Mutations at the interface of a nanobody with TsaB

The target is TsaB from Bacillota, the dimerization subunit of the tRNA threonylcarbamoyltransferase complex: MKILAVDSSAVAASAALTQDGKILGEFYSNTGLTHSQTLMPMIAGLLHSTRTPLAGVDLFAVSAGPGSFTGIRIGVASVKGLAMPGGRPCIGVSTLEAIAWNLAHLDGTVCAVMDARCHQVYNAVFRAAGGGLKRLCPDRAISIADLAEECKSYAGPLFLVGDGARLCYNSAGFQKLRPSLPPEILLYQRASGVAKAAEAAYTPGYTAGAAELMPVYLRPAQAQRALKNKKTEGKEYDCFRRRPRRIQTEGSHQKISGSQPSGVQGFRDV

The starting binder is a 113-residue nanobody: DVQLQASGGGSVQAGGSLRLSCVASQNLLSFFGLGWYRQVPGSQRERVALIVIDLINYAGSVEGRFTISRDNAKNSIYLQMNNLKPEDSAVYYCRAQTIDSYWGQGTQVTVSS

Structure prediction before any mutation:
Amino acid sequence: MKILAVDSSAVAASAALTQDGKILGEFYSNTGLTHSQTLMPMIAGLLHSTRTPLAGVDLFAVSAGPGSFTGIRIGVASVKGLAMPGGRPCIGVSTLEAIAWNLAHLDGTVCAVMDARCHQVYNAVFRAAGGGLKRLCPDRAISIADLAEECKSYAGPLFLVGDGARLCYNSAGFQKLRPSLPPEILLYQRASGVAKAAEAAYTPGYTAGAAELMPVYLRPAQAQRALKNKKTEGKEYDCFRRRPRRIQTEGSHQKISGSQPSGVQGFRDV
Amino acid sequence: DVQLQASGGGSVQAGGSLRLSCVASQNLLSFFGLGWYRQVPGSQRERVALIVIDLINYAGSVEGRFTISRDNAKNSIYLQMNNLKPEDSAVYYCRAQTIDSYWGQGTQVTVSS
């Protein structure tokens, strides 16, 4: 089964073609150009260099979230466009699960984290063993302090991965847990991890068509915290620094800030 | 902004041919989909032809009669329409797709019996 996988969930863009778990080709670009400028040429070049026609792709996979709001939508739109002419199956996968596959060769608890600003991360936790990965919780937005407290209950060793990993590693709560960081080349999501997550999740007859593929947002976890502390949104001015991108004026989950290149804002028009 | 300039419409008798052109203001390689759509007043806009990388798709009603193509050097998309029928009469729109859709202004095709 040939899987074409796409990740544009953060500042980098990546595409991979896999067949029965073998990476036939992978492209990773972190140039600061907009994803619209890089993603389609990247995919076309990947198919050309692997001698694979678009009609020869059996499954299209994408990071459906969490991540950059605009970046996730670009990736989803790309996969929808690629799959539509043949009515091909599509699958959206968790970005956090895709990152966690980088460490599936280890034995331990993999804590996948993406920086969500304001001392929060997008997180999911997995148990890695024997080249497999078992999810221990759903994707959520959570404070670094609360996550560190929860991680006391997971069996060791503890590994951090993702663009929030260094932030968590350096926090007081996580320092007490003595977590490990992977090397740089394993630290971030890539399209090959998306393909692995898609392969693991694929069930014949349980796939969305191009029309049904949608981004997944972490509103339930963020909304639950906002309801517990109904004044919080008005007090988070730092989290609203890029406010024009947010439909509402409050909440930290809807904004991607701090590390974003200017190219994300120009994705629609080059 | 992406701008699309459509042209080549007109009136022909049944069995005739027309070639539609659409010039984009940007490099065609940056788009996920390039295509032609048509709309008859009072109806929904329908897809006629689509290019995605090396894959071309046609509506069943036009397959074998219409040919979509592109010229990346000229940033242009074409629709060659042969053996036209009265039911092909519509406003034809080119489309270039990213996260958003960009539409040409439309060009009228009228096929008389």

The site is largely helical and nonpolar. The binder's CDR1 rests F32 against target M40, A77 and S78, its CDR2 covers target L54, L82 and P85, and its CDR3 reaches target R73 and I74. Numbering is sequential along each chain rather than by an antibody scheme, and residues are the binder's unless assigned to the target. All structures and binding effects here are computed, not measured.

1. The first step combines F32->W and I99->E. F32 lies against target M40, A77 and S78, and I99 against target R73 and I74. The mutations compromise predicted affinity and are dropped. The variant cannot be placed reliably, so contacts do not tell whether the larger ring or the new charge is responsible.

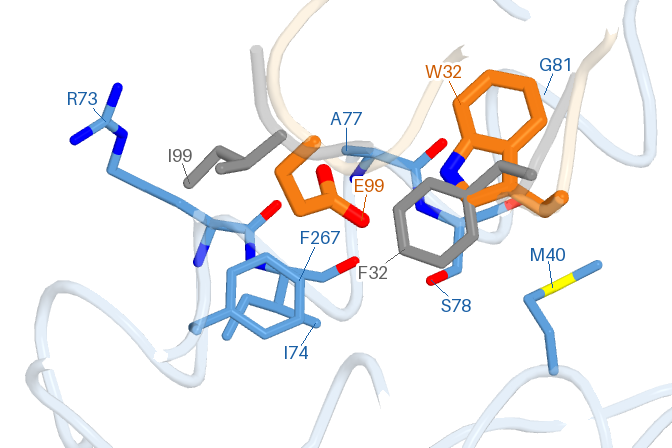
F32->W and I99->E on the earlier pose, with old side chains gray, new ones orange, and target residues including M40, R73, I74 and A77 blue. In every panel, a dashed line is a polar contact in that particular model; the discussion ignores those that don't recur across predictions.

2. I99->L reshapes the side chain on target R73 and I74, while D100->V removes an acid with no steady partner. Modelled binding moves downward from the start. No dependable pose emerges to explain why.

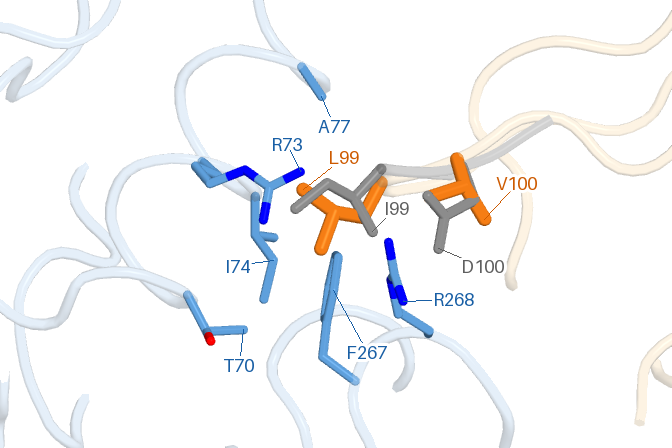
I99->L and D100->V on the earlier pose, near target R73, I74 and A77.

3. S30->L and L50->F accompany I99->E. S30 grazes target S36 and M40, L50 grazes target M84 and P85, and I99 sits on target R73 and I74. The variant is expected to fall short of the starting design. Its placement is uncertain, and no single mutation can be blamed.

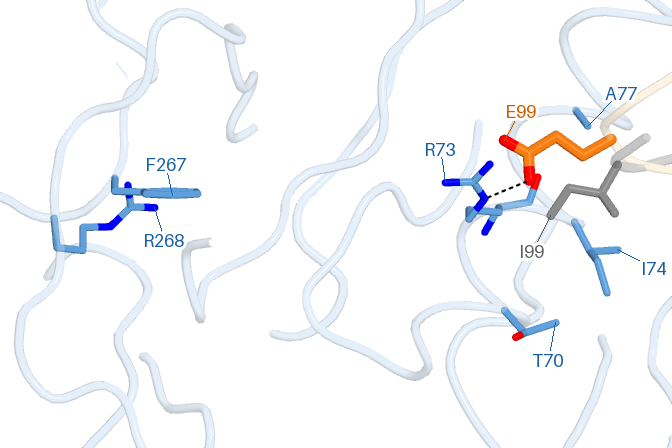
I99->E beside target R73, I74 and A77.

4. I99->K puts a positive charge where isoleucine meets target R73 and I74, and D100->E lengthens the unpartnered acid. With both installed, the nanobody is predicted to be an inferior binder, so the starting design stands. Repulsion from target R73 is conceivable, but there is no reliable pose to support it.

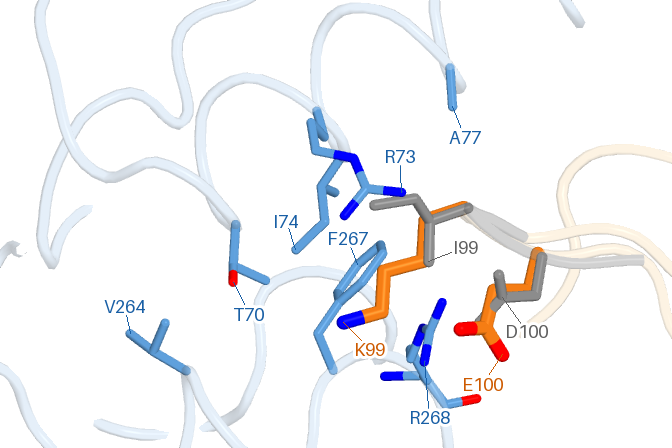
I99->K and D100->E on the earlier pose, near target T70, R73 and I74.

5. S30->L is paired with N57->D. Both old residues are peripheral, S30 brushing target S36 and M40, and N57 target P85. The mutations boost predicted affinity and are carried forward. The pose shifts: L30 settles against target Q37, I53 gains target L54, and D57 has no steady contact. Leucine's longer nonpolar reach may help, though its effect cannot be separated from that of D57.

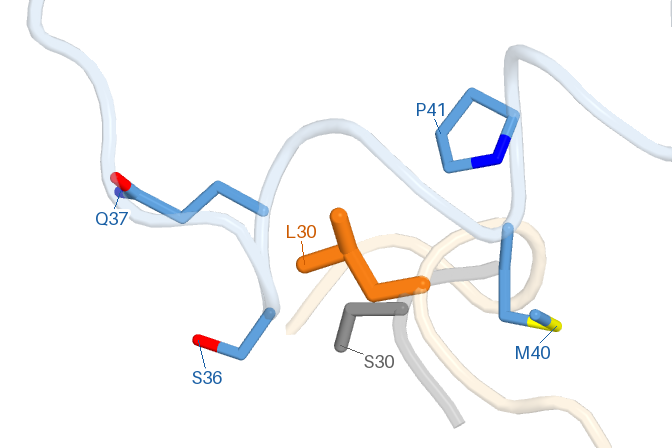
S30->L beside target S36, Q37, M40 and P41.

6. L30->Q makes the residue on target Q37 polar. D54->E extends an acid that touches target P53 and hydrogen-bonds to the backbone of target L54. Relative to the best design so far, computed binding moves downward. Q30 only skims target S36 and M40, although E54 adds packing on target L54 and a hydrogen bond to the backbone of target A55, and L50 gains target M84. The lost leucine contact, or glutamate's greater flexibility, may outweigh these additions.

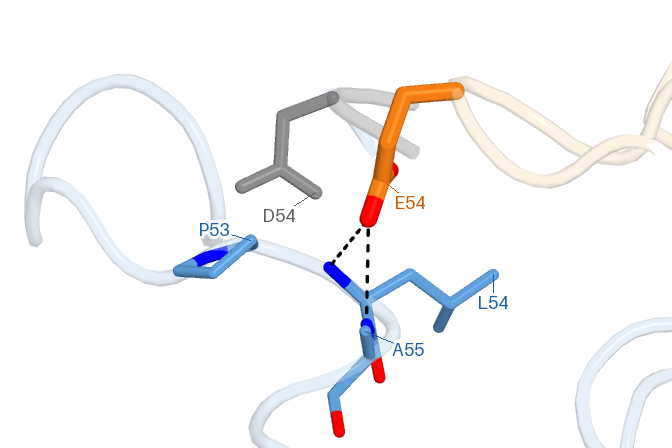
D54->E beside target P53, L54 and A55.

7. L30->R and L55->N replace leucines lying, respectively, on target Q37 and on target L54, A55 and P85. The variant is expected to fall far short of the best design so far. It has no trustworthy pose, but a polar amide plausibly suits the nonpolar patch around L55 poorly.

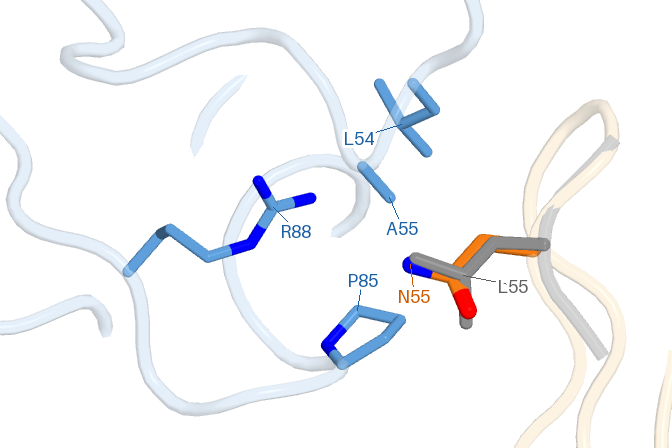
L55->N beside target L54, A55, P85 and R88.

8. L29->D charges a residue that lightly touches target M40 and P41, and L30->P replaces the leucine on target Q37. The result is predicted to be a far inferior binder. Its position is unresolved; proline may distort CDR1, or aspartate may be costly beside a nonpolar surface.

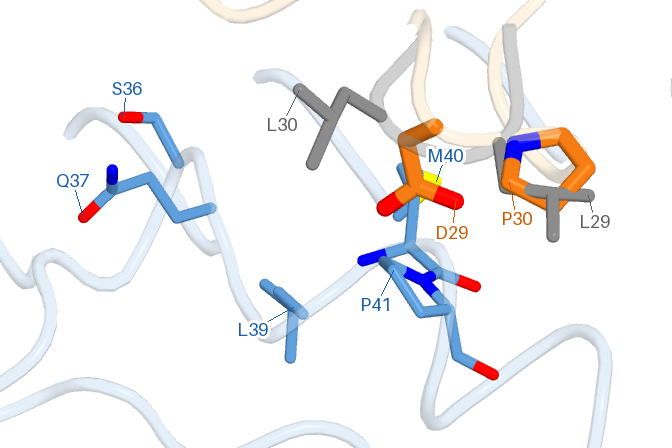
L29->D and L30->P on the earlier pose, near target Q37, M40 and P41.

9. L30->F alone exchanges the leucine on target Q37 for an aromatic residue. The mutation leaves predicted affinity about the same, and leucine stays. F30 also lies against target Q37, suggesting that the ring does the same job with no benefit from its bulk.

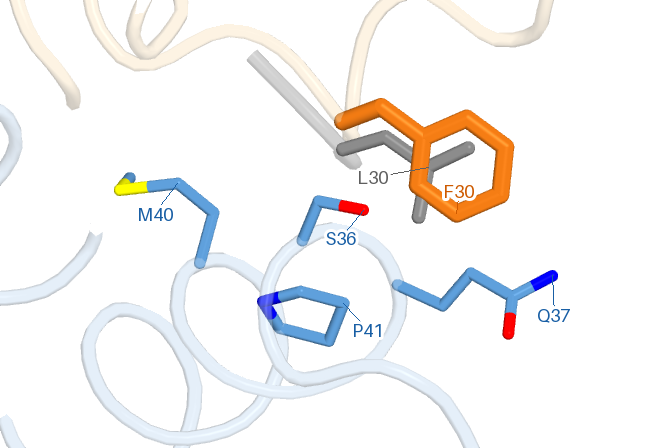
L30->F beside target S36, Q37, M40 and P41.

10. L29->Y enlarges a residue at the fringe of target M40 and P41, while L55->N replaces the leucine on target L54, A55 and P85. Modelled binding moves sharply downward. No reliable pose results, but a second large loss involving L55->N casts suspicion on that mutation.

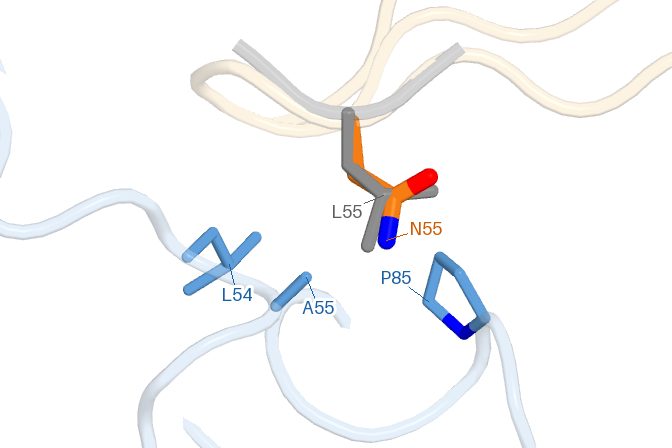
L55->N on the earlier pose, near target L54, A55 and P85.

11. F32->S removes a ring that now touches target M40, S78 and G81, and I53->L alters the branching against target L54 and L82. The variant is expected to surpass the best design so far, and replaces it. S32 retains target M40 and G81, L53 adds target M40 to isoleucine's partners, and L50 gains target M84 and P85. Better CDR2 packing may compensate for the missing ring, although neither mutation is tested alone.

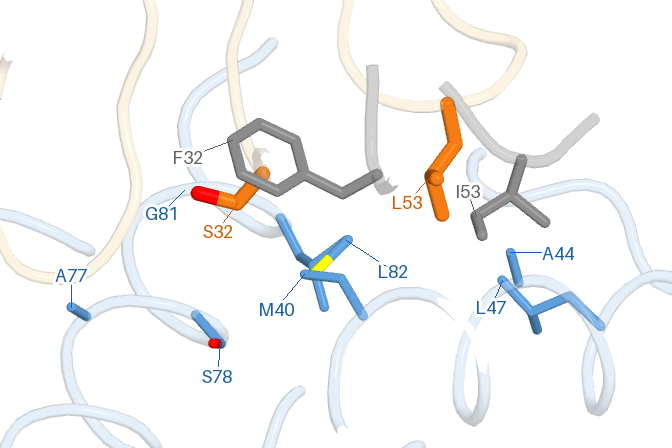
I53->L and F32->S among target M40, S78, G81 and L82.

12. L55->M, I99->W and S101->M come together. L55 lies on target L54 and P85, I99 on target R73, I74 and A77, and S101 has no steady partner. With these installed, the nanobody is predicted to bind far more weakly. The longer or bulkier side chains may crowd the interface, but without a credible pose this is conjecture.

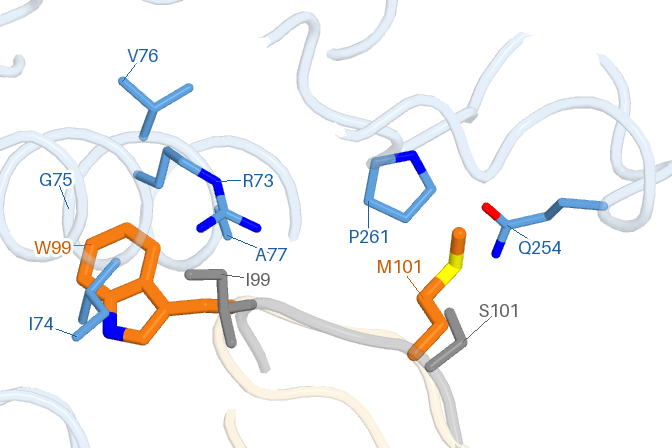
I99->W and S101->M on the earlier pose, near target R73, I74 and A77.

13. L30->S shortens the leucine now on target Q37 and P41, and T98->G removes a side chain that grazes target A77. The mutations roughly spare predicted affinity and are not retained. S30 only brushes target S36, Q37, M40 and P41, G98 still grazes target A77, and D100 gains a salt bridge with target R73. That ion pair may offset the looser CDR1 packing.

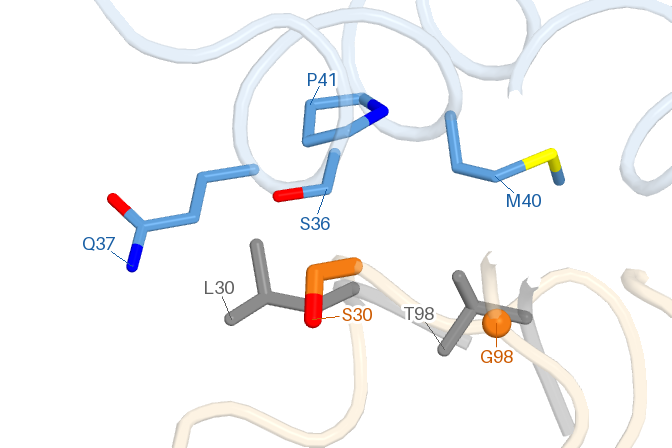
L30->S and T98->G, shown with target S36, Q37, M40 and P41.

14. S32->F is combined with I99->E and S101->A. S32 touches target M40 and G81, I99 touches target R73, I74 and A77, and S101 lacks a lasting contact. Computed binding moves upward, and all three are kept. In a shifted pose, F32 spans target M40, I74, A77 and S78, E99 rests on target I74, A101 remains free, and D57 gains target P85. The restored ring may supply the gain by covering nonpolar helix surface. I99->E also appeared in the losses of steps 1 and 3, so its own worth is unclear.

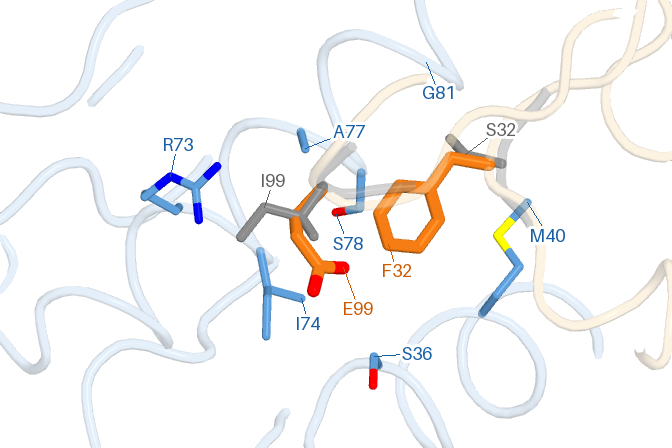
S32->F and I99->E among target M40, R73, I74, A77 and S78.

15. L55->N is paired with D100->G. L55 covers target L54, A55 and P85, and D100 now forms a salt bridge with target R73. The variant is expected to fall far short of the best design so far. It cannot be positioned with confidence, but the likely cost is giving up nonpolar packing and an ion pair together.

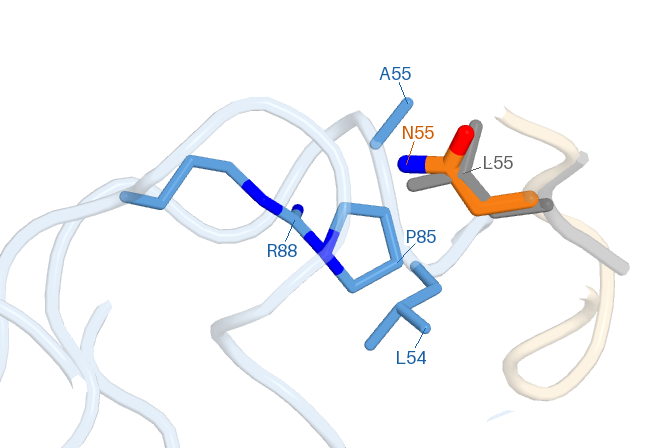
L55->N on the earlier pose, near target L54, A55, P85 and R88.

16. L50->F alone enlarges the residue on target M84 and P85. With it installed, the nanobody is predicted to be a superior binder, and the mutation is kept. F50 holds those contacts and adds target G81. V52 trades target L54 for target G81, and E99 gains packing and a backbone hydrogen bond with target R73. Glycine has no side chain, so target G81 probably leaves room for a flat ring. The same mutation was part of the loss in step 3, with different companions and in a different background.

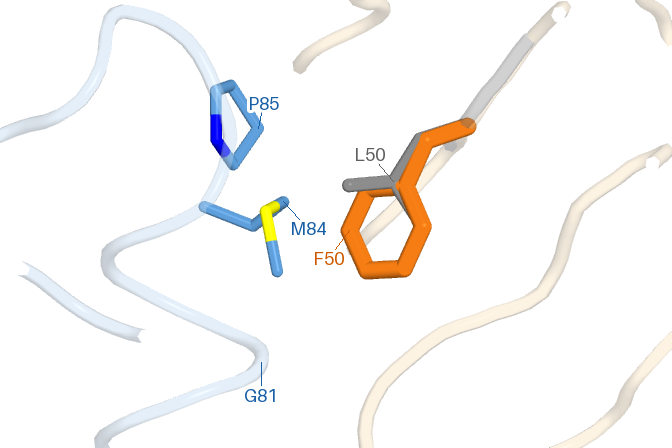
L50->F near target G81, M84 and P85, with the previous binder laid onto the new pose.

The design from step 16 is the best overall and is predicted to bind far better than the start, with a confidently modelled interface. It carries S30->L, L50->F, I53->L, N57->D, I99->E and S101->A: DVQLQASGGGSVQAGGSLRLSCVASQNLLLFFGLGWYRQVPGSQRERVAFIVLDLIDYAGSVEGRFTISRDNAKNSIYLQMNNLKPEDSAVYYCRAQTEDAYWGQGTQVTVSS

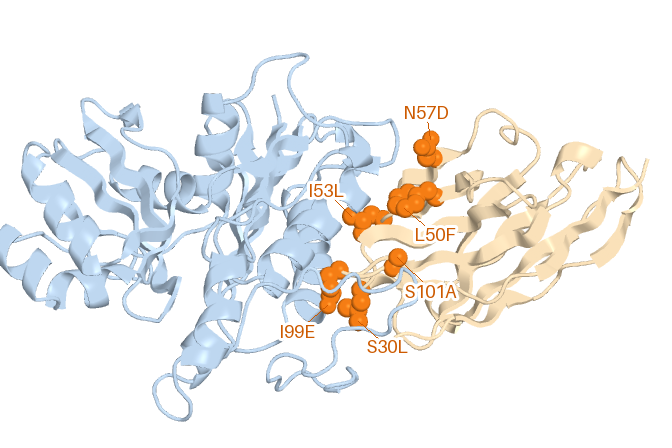
The final complex, with the target pale blue, the binder pale orange, and side chains that differ from the start as orange spheres.

For this target, the predictions favor a nonpolar CDR2: F50 over target G81, M84 and P85, V52 and L53 against target L82, and L55 on target L54, A55 and P85. Only F50 has a benefit shown in isolation. In CDR1 they favor leucine or phenylalanine at position 30, beside target Q37, and phenylalanine at 32, across target M40 and A77, although serine is tolerated at either position alongside other mutations. In CDR3, the favored design sets the acids E99 and D100 by target R73, with D100 making the salt bridge.

The predictions argue most consistently against asparagine at 55, present only in variants with large losses. They also disfavor the combinations containing tryptophan at 32 or 99, glutamine, arginine or proline at 30, or a replacement for L29. Each of these came with other mutations, so they are cautions rather than isolated effects.